Substitutions in a minibinder against an ArsR/SmtB metalloregulator

The target was a bacterial metalloregulator, a transcription factor of the ArsR/SmtB family.

Target sequence: MTDKREVCDEFCVSPEAVSQVKSKMLAEVEVGHMAEIFKVLGDKTRISILQALMQKELCVCDISAALEMTPSAVSHQLRVLRQARLVKNRREGKNIYYSIDDAHVAAFFVQALEHVRHG

Starting binder sequence: PSPREEARMELEELKRWVERDEVNLKHAFYYVKMKLADAKDLGDEELIRLAEEILEMIKKKMQ

Predicted starting complex, target first:
Amino acid sequence: MTDKREVCDEFCVSPEAVSQVKSKMLAEVEVGHMAEIFKVLGDKTRISILQALMQKELCVCDISAALEMTPSAVSHQLRVLRQARLVKNRREGKNIYYSIDDAHVAAFFVQALEHVRHG
Amino acid sequence: PSPREEARMELEELKRWVERDEVNLKHAFYYVKMKLADAKDLGDEELIRLAEEILEMIKKKMQ
Repeated sequence: MTDKREVCDEFCVSPEAVSQVKSKMLAEVEVGHMAEIFKVLGDKTRISILQALMQKELCVCDISAALEMTPSAVSHQLRVLRQARLVKNRREGKNIYYSIDDAHVAAFFVQALEHVRHG
Repeated sequence: PSPREEARMELEELKRWVERDEVNLKHAFYYVKMKLADAKDLGDEELIRLAEEILEMIKKKMQ
């Protein structure tokens, strides 16, 4: 009945179901972008910076003080976060502030936190 | 404008803010350091020189 080669013999769904799954797979570029975002988020220091920015728009000095990090180390992390479009900056008066890039980024953290708290 | 042209325009605007004392120098210092790192990743010598020029201006004003 089953071929003894390394093929699935009893665990496959229908060929039609497999074909439908294949047709609905994300583009490789989108998968790559998603993977990069999670790679950037997989860092305790970057999570801490994002948590602070979830609460309030902050300048580099504020973040430095809140997290007890040097301004240079904060700046490096902000560059990584900005390149991933997780944070943005703006000028107000003489000051440069950083914030969460958009509502989708904020939603990621809320959902992740909820999962951690209920898991 | 292209991403490189946008970066140059952004740095030129920041340069004017530094010249006119319209930006917190410490904030600008770390912001321009980020832009310098970006320019080095691109290998863009014009952006590198502009960013370095702005950093020197900031350092002089902070003395």

Every structure and outcome here was computed, and none was measured in an assay.

1. K26A/D38E changed two residues on the binder's second helix. Lys26 had rested against target Cys61, while Asp38 had formed salt bridges with target Arg79 and Arg82 and a hydrogen bond with Gln83. With this modification, predicted affinity fell sharply, and the starting design remained the baseline. No reliable complex emerged, but lost packing or a displaced carboxylate could have been responsible.

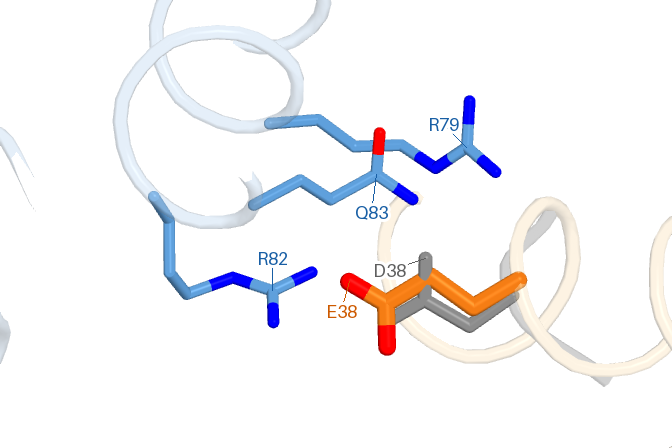
D38E overlaid on the baseline pose near target Arg79, Arg82 and Gln83, with the old side chain gray, the new one orange and target residues blue. The close-ups each come from a single predicted structure, whose polar contacts are dashed; the discussion ignores those that don't recur across predictions.

2. H27Q/M34Q replaced a histidine touching target Cys59, Asn95 and Ile96, and a methionine lying against target Ser75, Leu78, Arg79 and Tyr98. This variant was predicted to bind better and became the baseline. Gln27 kept the histidine's hydrogen bond to the Ile96 backbone and added one to Asn95, while Gln34 hydrogen-bonded to target Ser75, Arg82 and Tyr98. Amides probably suited these polar surroundings, though either substitution could have supplied the gain.

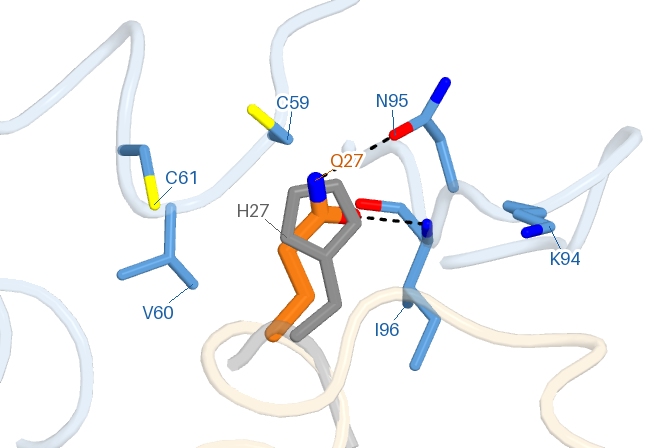
H27Q beside target Cys59, Asn95 and Ile96.

3. W17Y/Y30N/A37Y altered the binder's Trp17, which lay on target Arg91, its Tyr30, which covered target Pro71, Ser72 and Ser75, and its Ala37, which met target Arg79. Swapped into the baseline, these substitutions severely impaired predicted binding. The binder could not be placed reliably, perhaps because Asn30 was too small or Tyr37 too bulky.

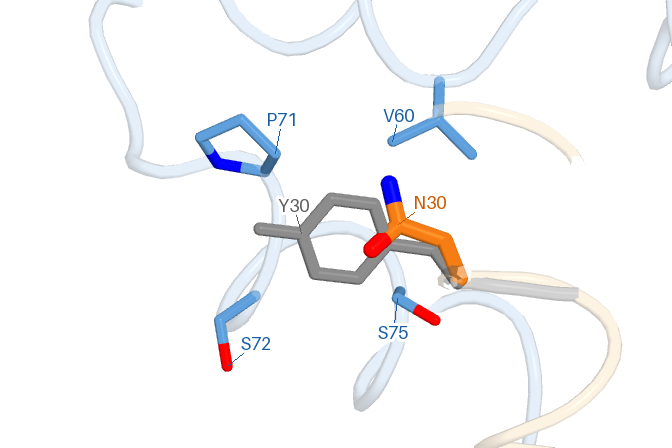
Y30N overlaid on the baseline pose near target Pro71, Ser72 and Ser75.

4. N24D/Q34M changed the binder's loop residue Asn24, paired backbone to backbone with target Lys94, and removed Gln34's hydrogen-bonding amide. The prediction was a far poorer binder than the baseline. Asp24 kept the backbone bond, Met34 lay against target Leu78, Arg79 and Tyr98, and binder Tyr31 lost touch with target Asn89. These contacts did not clearly explain so large a drop.

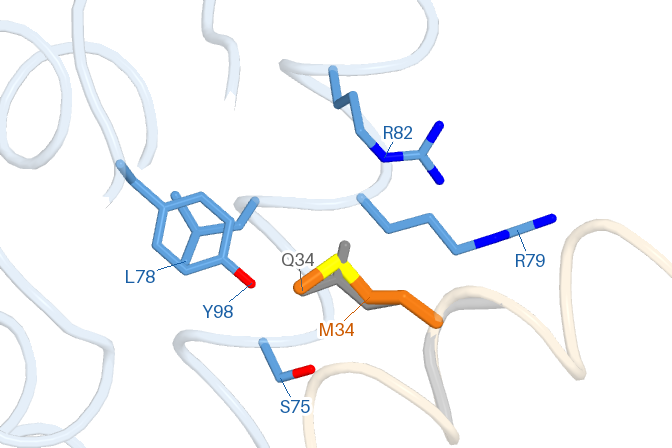
Q34M among target Ser75, Leu78, Arg79, Arg82 and Tyr98.

5. Q27D/Y31I/Q34Y replaced both of the binder's hydrogen-bonding glutamines and its Tyr31, which leaned on target Asn89 and Ile96. Modelled affinity dropped steeply. Without a trustworthy pose the cause was uncertain, though a ring at 34 may have crowded the site that held glutamine.

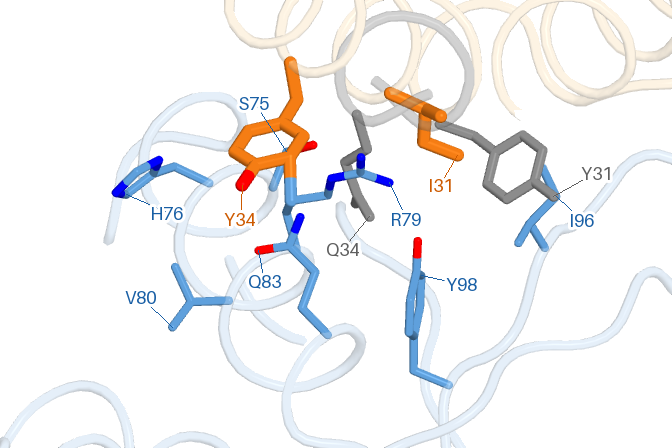
Q34Y and Y31I with target Ser75, Arg79, Ile96 and Tyr98.

6. W17D/Q34M/A37G removed the binder's ring on target Arg91, its amide at 34 and its methyl group against target Arg79. Here, predicted binding was about the same, and the baseline was kept. Asp17 formed a salt bridge with Arg91, Met34 nestled against target Leu78, Arg79 and Tyr98, and Gly37 retained the backbone bond to Arg79. Charge pairing may have compensated for the lost ring.

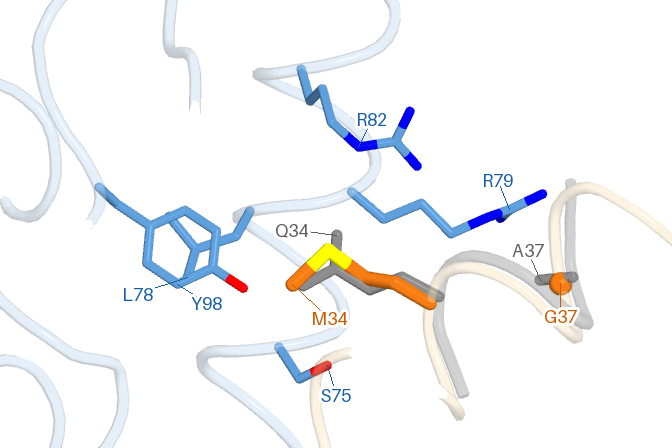
Q34M and A37G near target Leu78, Arg79 and Tyr98.

7. E10R/E22L removed two binder acids: Glu10, which had no steady partner, and Glu22, which grazed target Gly93 and Lys94. Introduced into the baseline, the pair greatly weakened computed binding. No dependable pose remained. A more positive binder plausibly suited this arginine- and lysine-rich surface poorly.

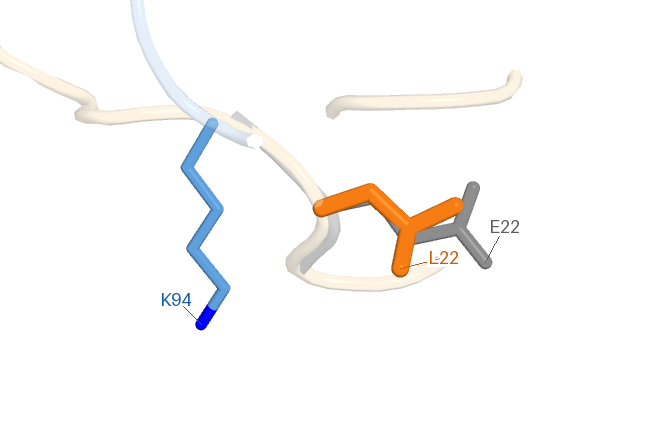
E22L overlaid on the baseline pose beside target Lys94.

8. A7L/Q34M/A37E changed the binder's noncontacting Ala7 along with Gln34 and Ala37, both against target Arg79. The variant was predicted to be on par with the baseline and was not carried forward. Leu7 found no partner, Met34 traded side-chain hydrogen bonds for packing, and Glu37 kept alanine's contacts without gaining a salt bridge. Methionine's packing apparently could stand in for the amide.

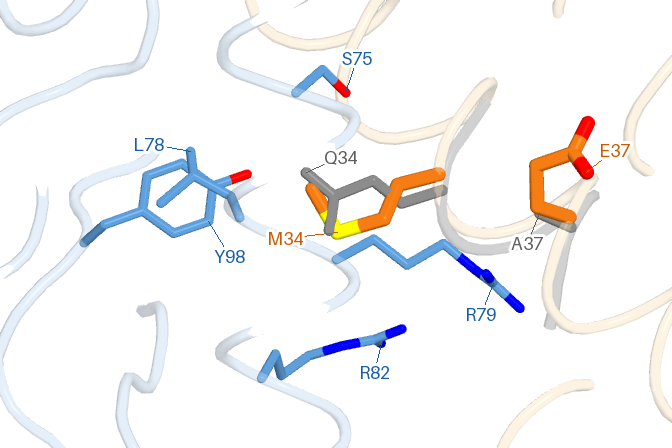
Q34M and A37E near target Ser75, Arg79 and Tyr98.

9. Y30R/Q34N replaced the binder's ring over target Pro71 and shortened the amide that reached target Ser75, Arg82 and Tyr98. With these substitutions, predicted affinity fell a long way, leaving no convincing complex. Arginine may have been unwelcome near a basic surface, and asparagine may have lacked the necessary reach.

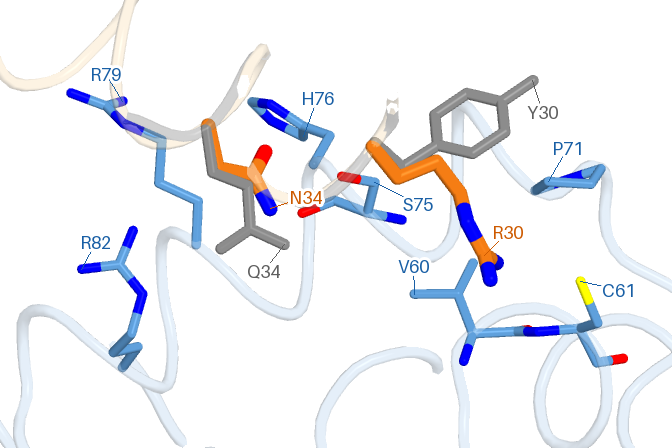
Y30R and Q34N overlaid on the baseline pose near target Pro71, Ser75 and Arg82.

10. E6Q/R16E changed two residues on the binder's first helix, neither in steady contact with the target. This variant bound better in the prediction and became the baseline. The new residues made no steady contacts either, and binder Tyr31 slipped off target Asn89, so contacts did not explain the gain. A slightly more negative net charge might have helped.

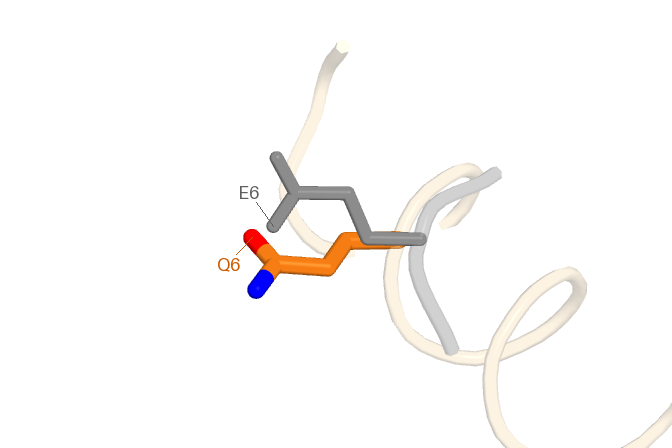
E6Q, with no target residue close enough to draw.

11. E22Q/A37L altered binder Glu22, now making a backbone hydrogen bond with target Arg91, and binder Ala37, tucked against target Arg79. Placed in the baseline, they badly impaired predicted binding. The pose became uncertain, and either the lost charge or the added bulk could have been the cause.

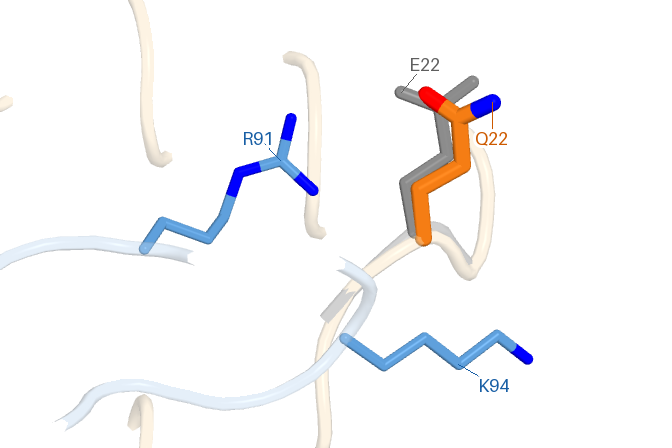
E22Q overlaid on the baseline pose near target Arg91 and Lys94.

12. S2T/D41E changed the binder's noncontacting Ser2 and lengthened its Asp41, a salt-bridge partner of target Arg79. The prediction put this variant level with the baseline, which stood. Glu41 kept the bridge and added a hydrogen bond to target Gln83, suggesting that either acid could serve here.

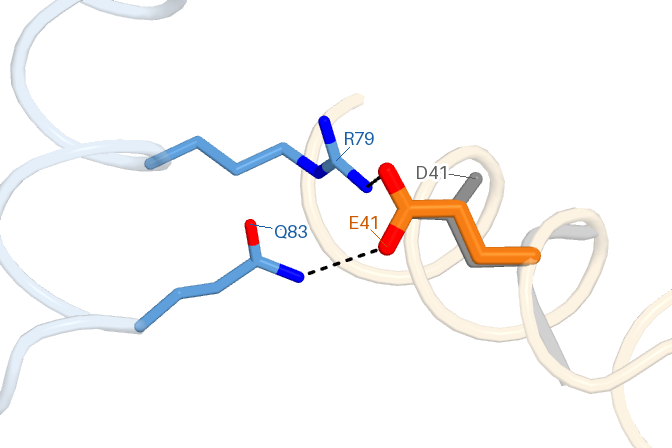
D41E beside target Arg79 and Gln83.

13. Q27H/Q34M/A37G reverted both hydrogen-bonding glutamines and trimmed the binder's alanine beside target Arg79. Predicted affinity fell. His27 lacked the hydrogen bond to target Asn95, Met34 offered only packing, and Gly37 kept just its backbone bond. Because Q34M/A37G had been tolerated in trial 6, losing Gln27 was the likelier cause, although the backgrounds differed.

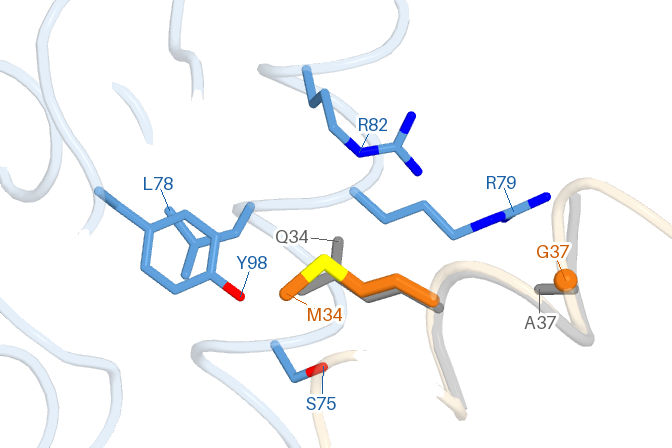
Q34M and A37G near target Ser75, Arg79 and Tyr98.

14. V23Y/Y31N changed two binder residues resting on target Ile96. This variant was computed to bind far worse, and it had no reliable placement. Enlarging one side chain while making the other small and polar probably spoiled the hydrophobic fit around the isoleucine.

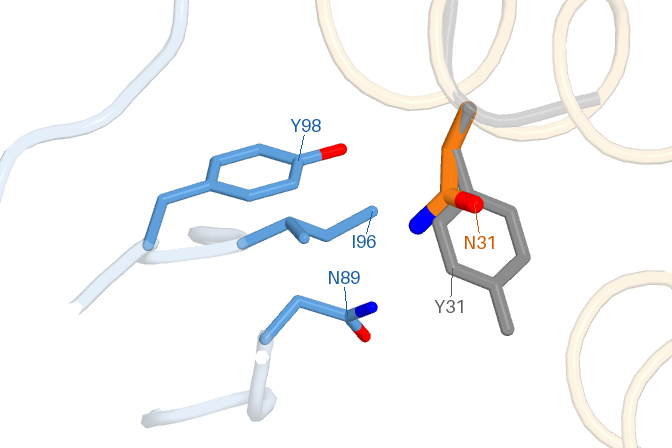
Y31N overlaid on the baseline pose near target Asn89, Ile96 and Tyr98.

15. E22K/A28L reversed the binder's charge beside target Arg91 and enlarged its Ala28, which only brushed target Ile96. Swapped into the baseline, the pair sharply reduced modelled binding. No credible pose was found. Lys22 may have been repelled by target Arg91 and Lys94, or Leu28 may have lacked room.

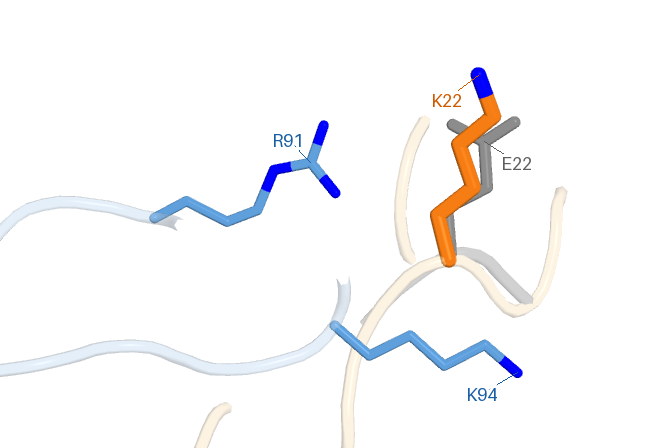
E22K overlaid on the baseline pose near target Arg91 and Lys94.

16. K26I/Y31L/D41Q changed the binder's partners for target Cys61, Ile96 and Arg79, respectively. The predicted result was a poorer binder than the baseline. Ile26 scarcely reached Cys61, Leu31 lay against target Asn89 and Ile96, and Gln41 hydrogen-bonded to target Arg79 and Gln83. Since packing at 31 survived, the missing salt bridge or the looser Cys61 contact seemed the likelier cost.

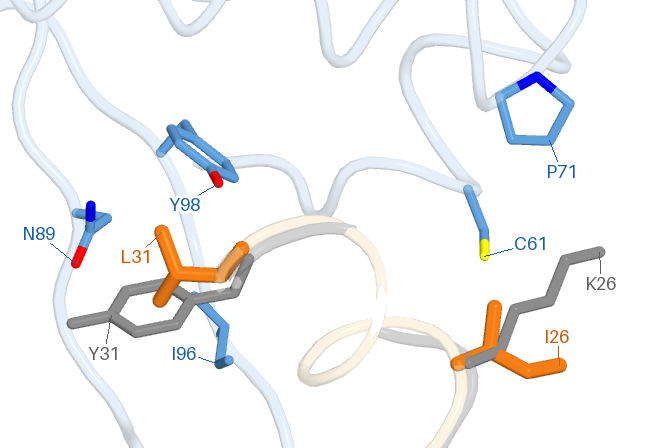
Y31L and K26I with target Cys61, Asn89 and Ile96.

17. R20N/K35L/D41E replaced the binder's noncontacting Arg20, its Lys35, close to the like charge of target Arg82, and its Asp41, paired with target Arg79. Predicted affinity rose, and this became the baseline. Leu35 only grazed Arg82, Glu41 kept the bridge, and binder Glu10 gained a salt bridge with Arg82. Binder Val23 and Tyr31 also picked up target Arg91 and Asn89, respectively. As D41E had made little difference in trial 12, relief of charge repulsion was a plausible explanation, though no substitution was isolated.

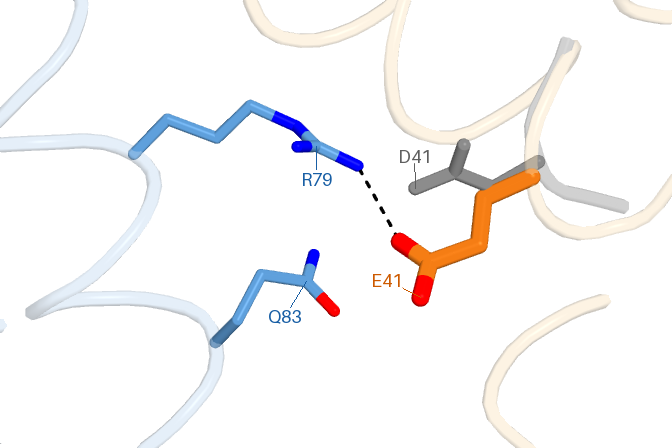
D41E with target Arg79 and Gln83.

18. Y30R/A37Y replaced the binder's ring on target Pro71, Ser72 and Ser75 and its alanine against target Arg79. This variant was predicted to bind far worse. Arg30 lost the Ser72 contact and the backbone bond to Ser75, while Tyr37 still touched Arg79. Binder Tyr31 gained contacts, but binder Glu10 and Lys26 parted from target Arg82 and Cys61, suggesting that the fit had shifted.

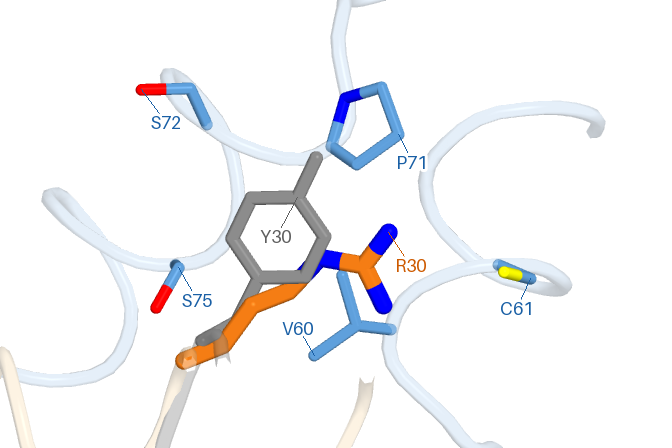
Y30R near target Pro71, Ser72 and Ser75.

19. E16R/Q34M reversed the charge of the binder's noncontacting Glu16 and removed the amide bonded to target Ser75, Arg82 and Tyr98. Put into the baseline, the pair left predicted binding about the same and was not kept. Met34 lay against target Leu78, Arg79, Arg82 and Tyr98, while binder Tyr31 and Glu41 gained hydrogen bonds to target Asn89 and Gln83. Together these may have offset the lost amide.

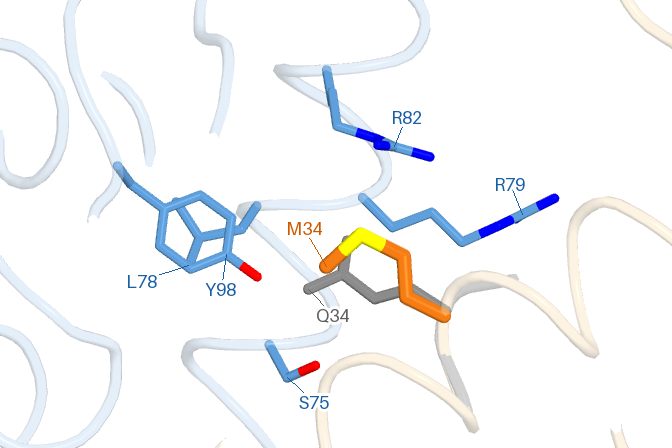
Q34M among target Leu78, Arg79, Arg82 and Tyr98.

The best design came from trial 17. It carried E6Q/R16E/R20N/H27Q/M34Q/K35L/D41E, had a confidently modelled interface, and was predicted to bind far better than the starting binder.

Final binder sequence: PSPREQARMELEELKEWVENDEVNLKQAFYYVKQLLADAKELGDEELIRLAEEILEMIKKKMQ

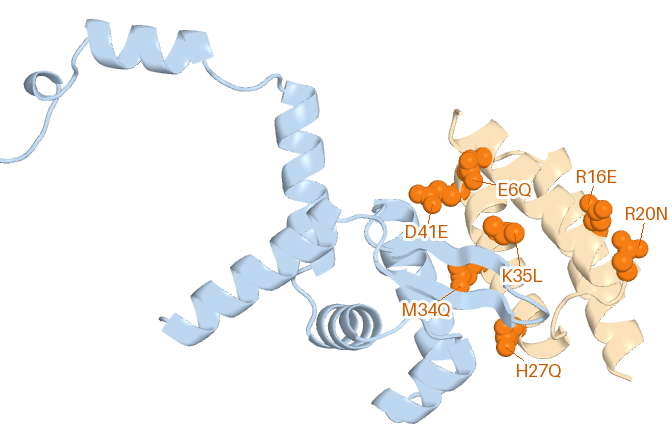
The whole final complex, with the target pale blue, the binder pale orange and side chains that differ from the start as orange spheres.

Overall, the predictions favored a binder that met this basic surface with acids: Asp38, Glu10 and either acid at 41, facing target Arg79 and Arg82, and Glu22 beside target Arg91. They also appeared to favor an uncharged residue at binder position 35. Along the binder's second helix, the preferred set included Lys26 on target Cys61, Gln27 bonded to target Asn95 and the Ile96 backbone, and Tyr30 over target Pro71, Ser72 and Ser75. Binder Val23 and Tyr31 provided hydrophobic cover for target Ile96, and binder Asn24 paired its backbone with target Lys94. Other binder positions seemed more forgiving: 34 took glutamine or, in several backgrounds, methionine; 17 took tryptophan or aspartate; and 37 took alanine, glycine or glutamate.

The predictions disfavored binders that lost Glu22, Gln27 or Tyr30, disturbed the packing around target Ile96, or carried aspartate at 24, asparagine or tyrosine at 34, or leucine or tyrosine at 37. Because every trial combined substitutions, each of these preferences remained an inference.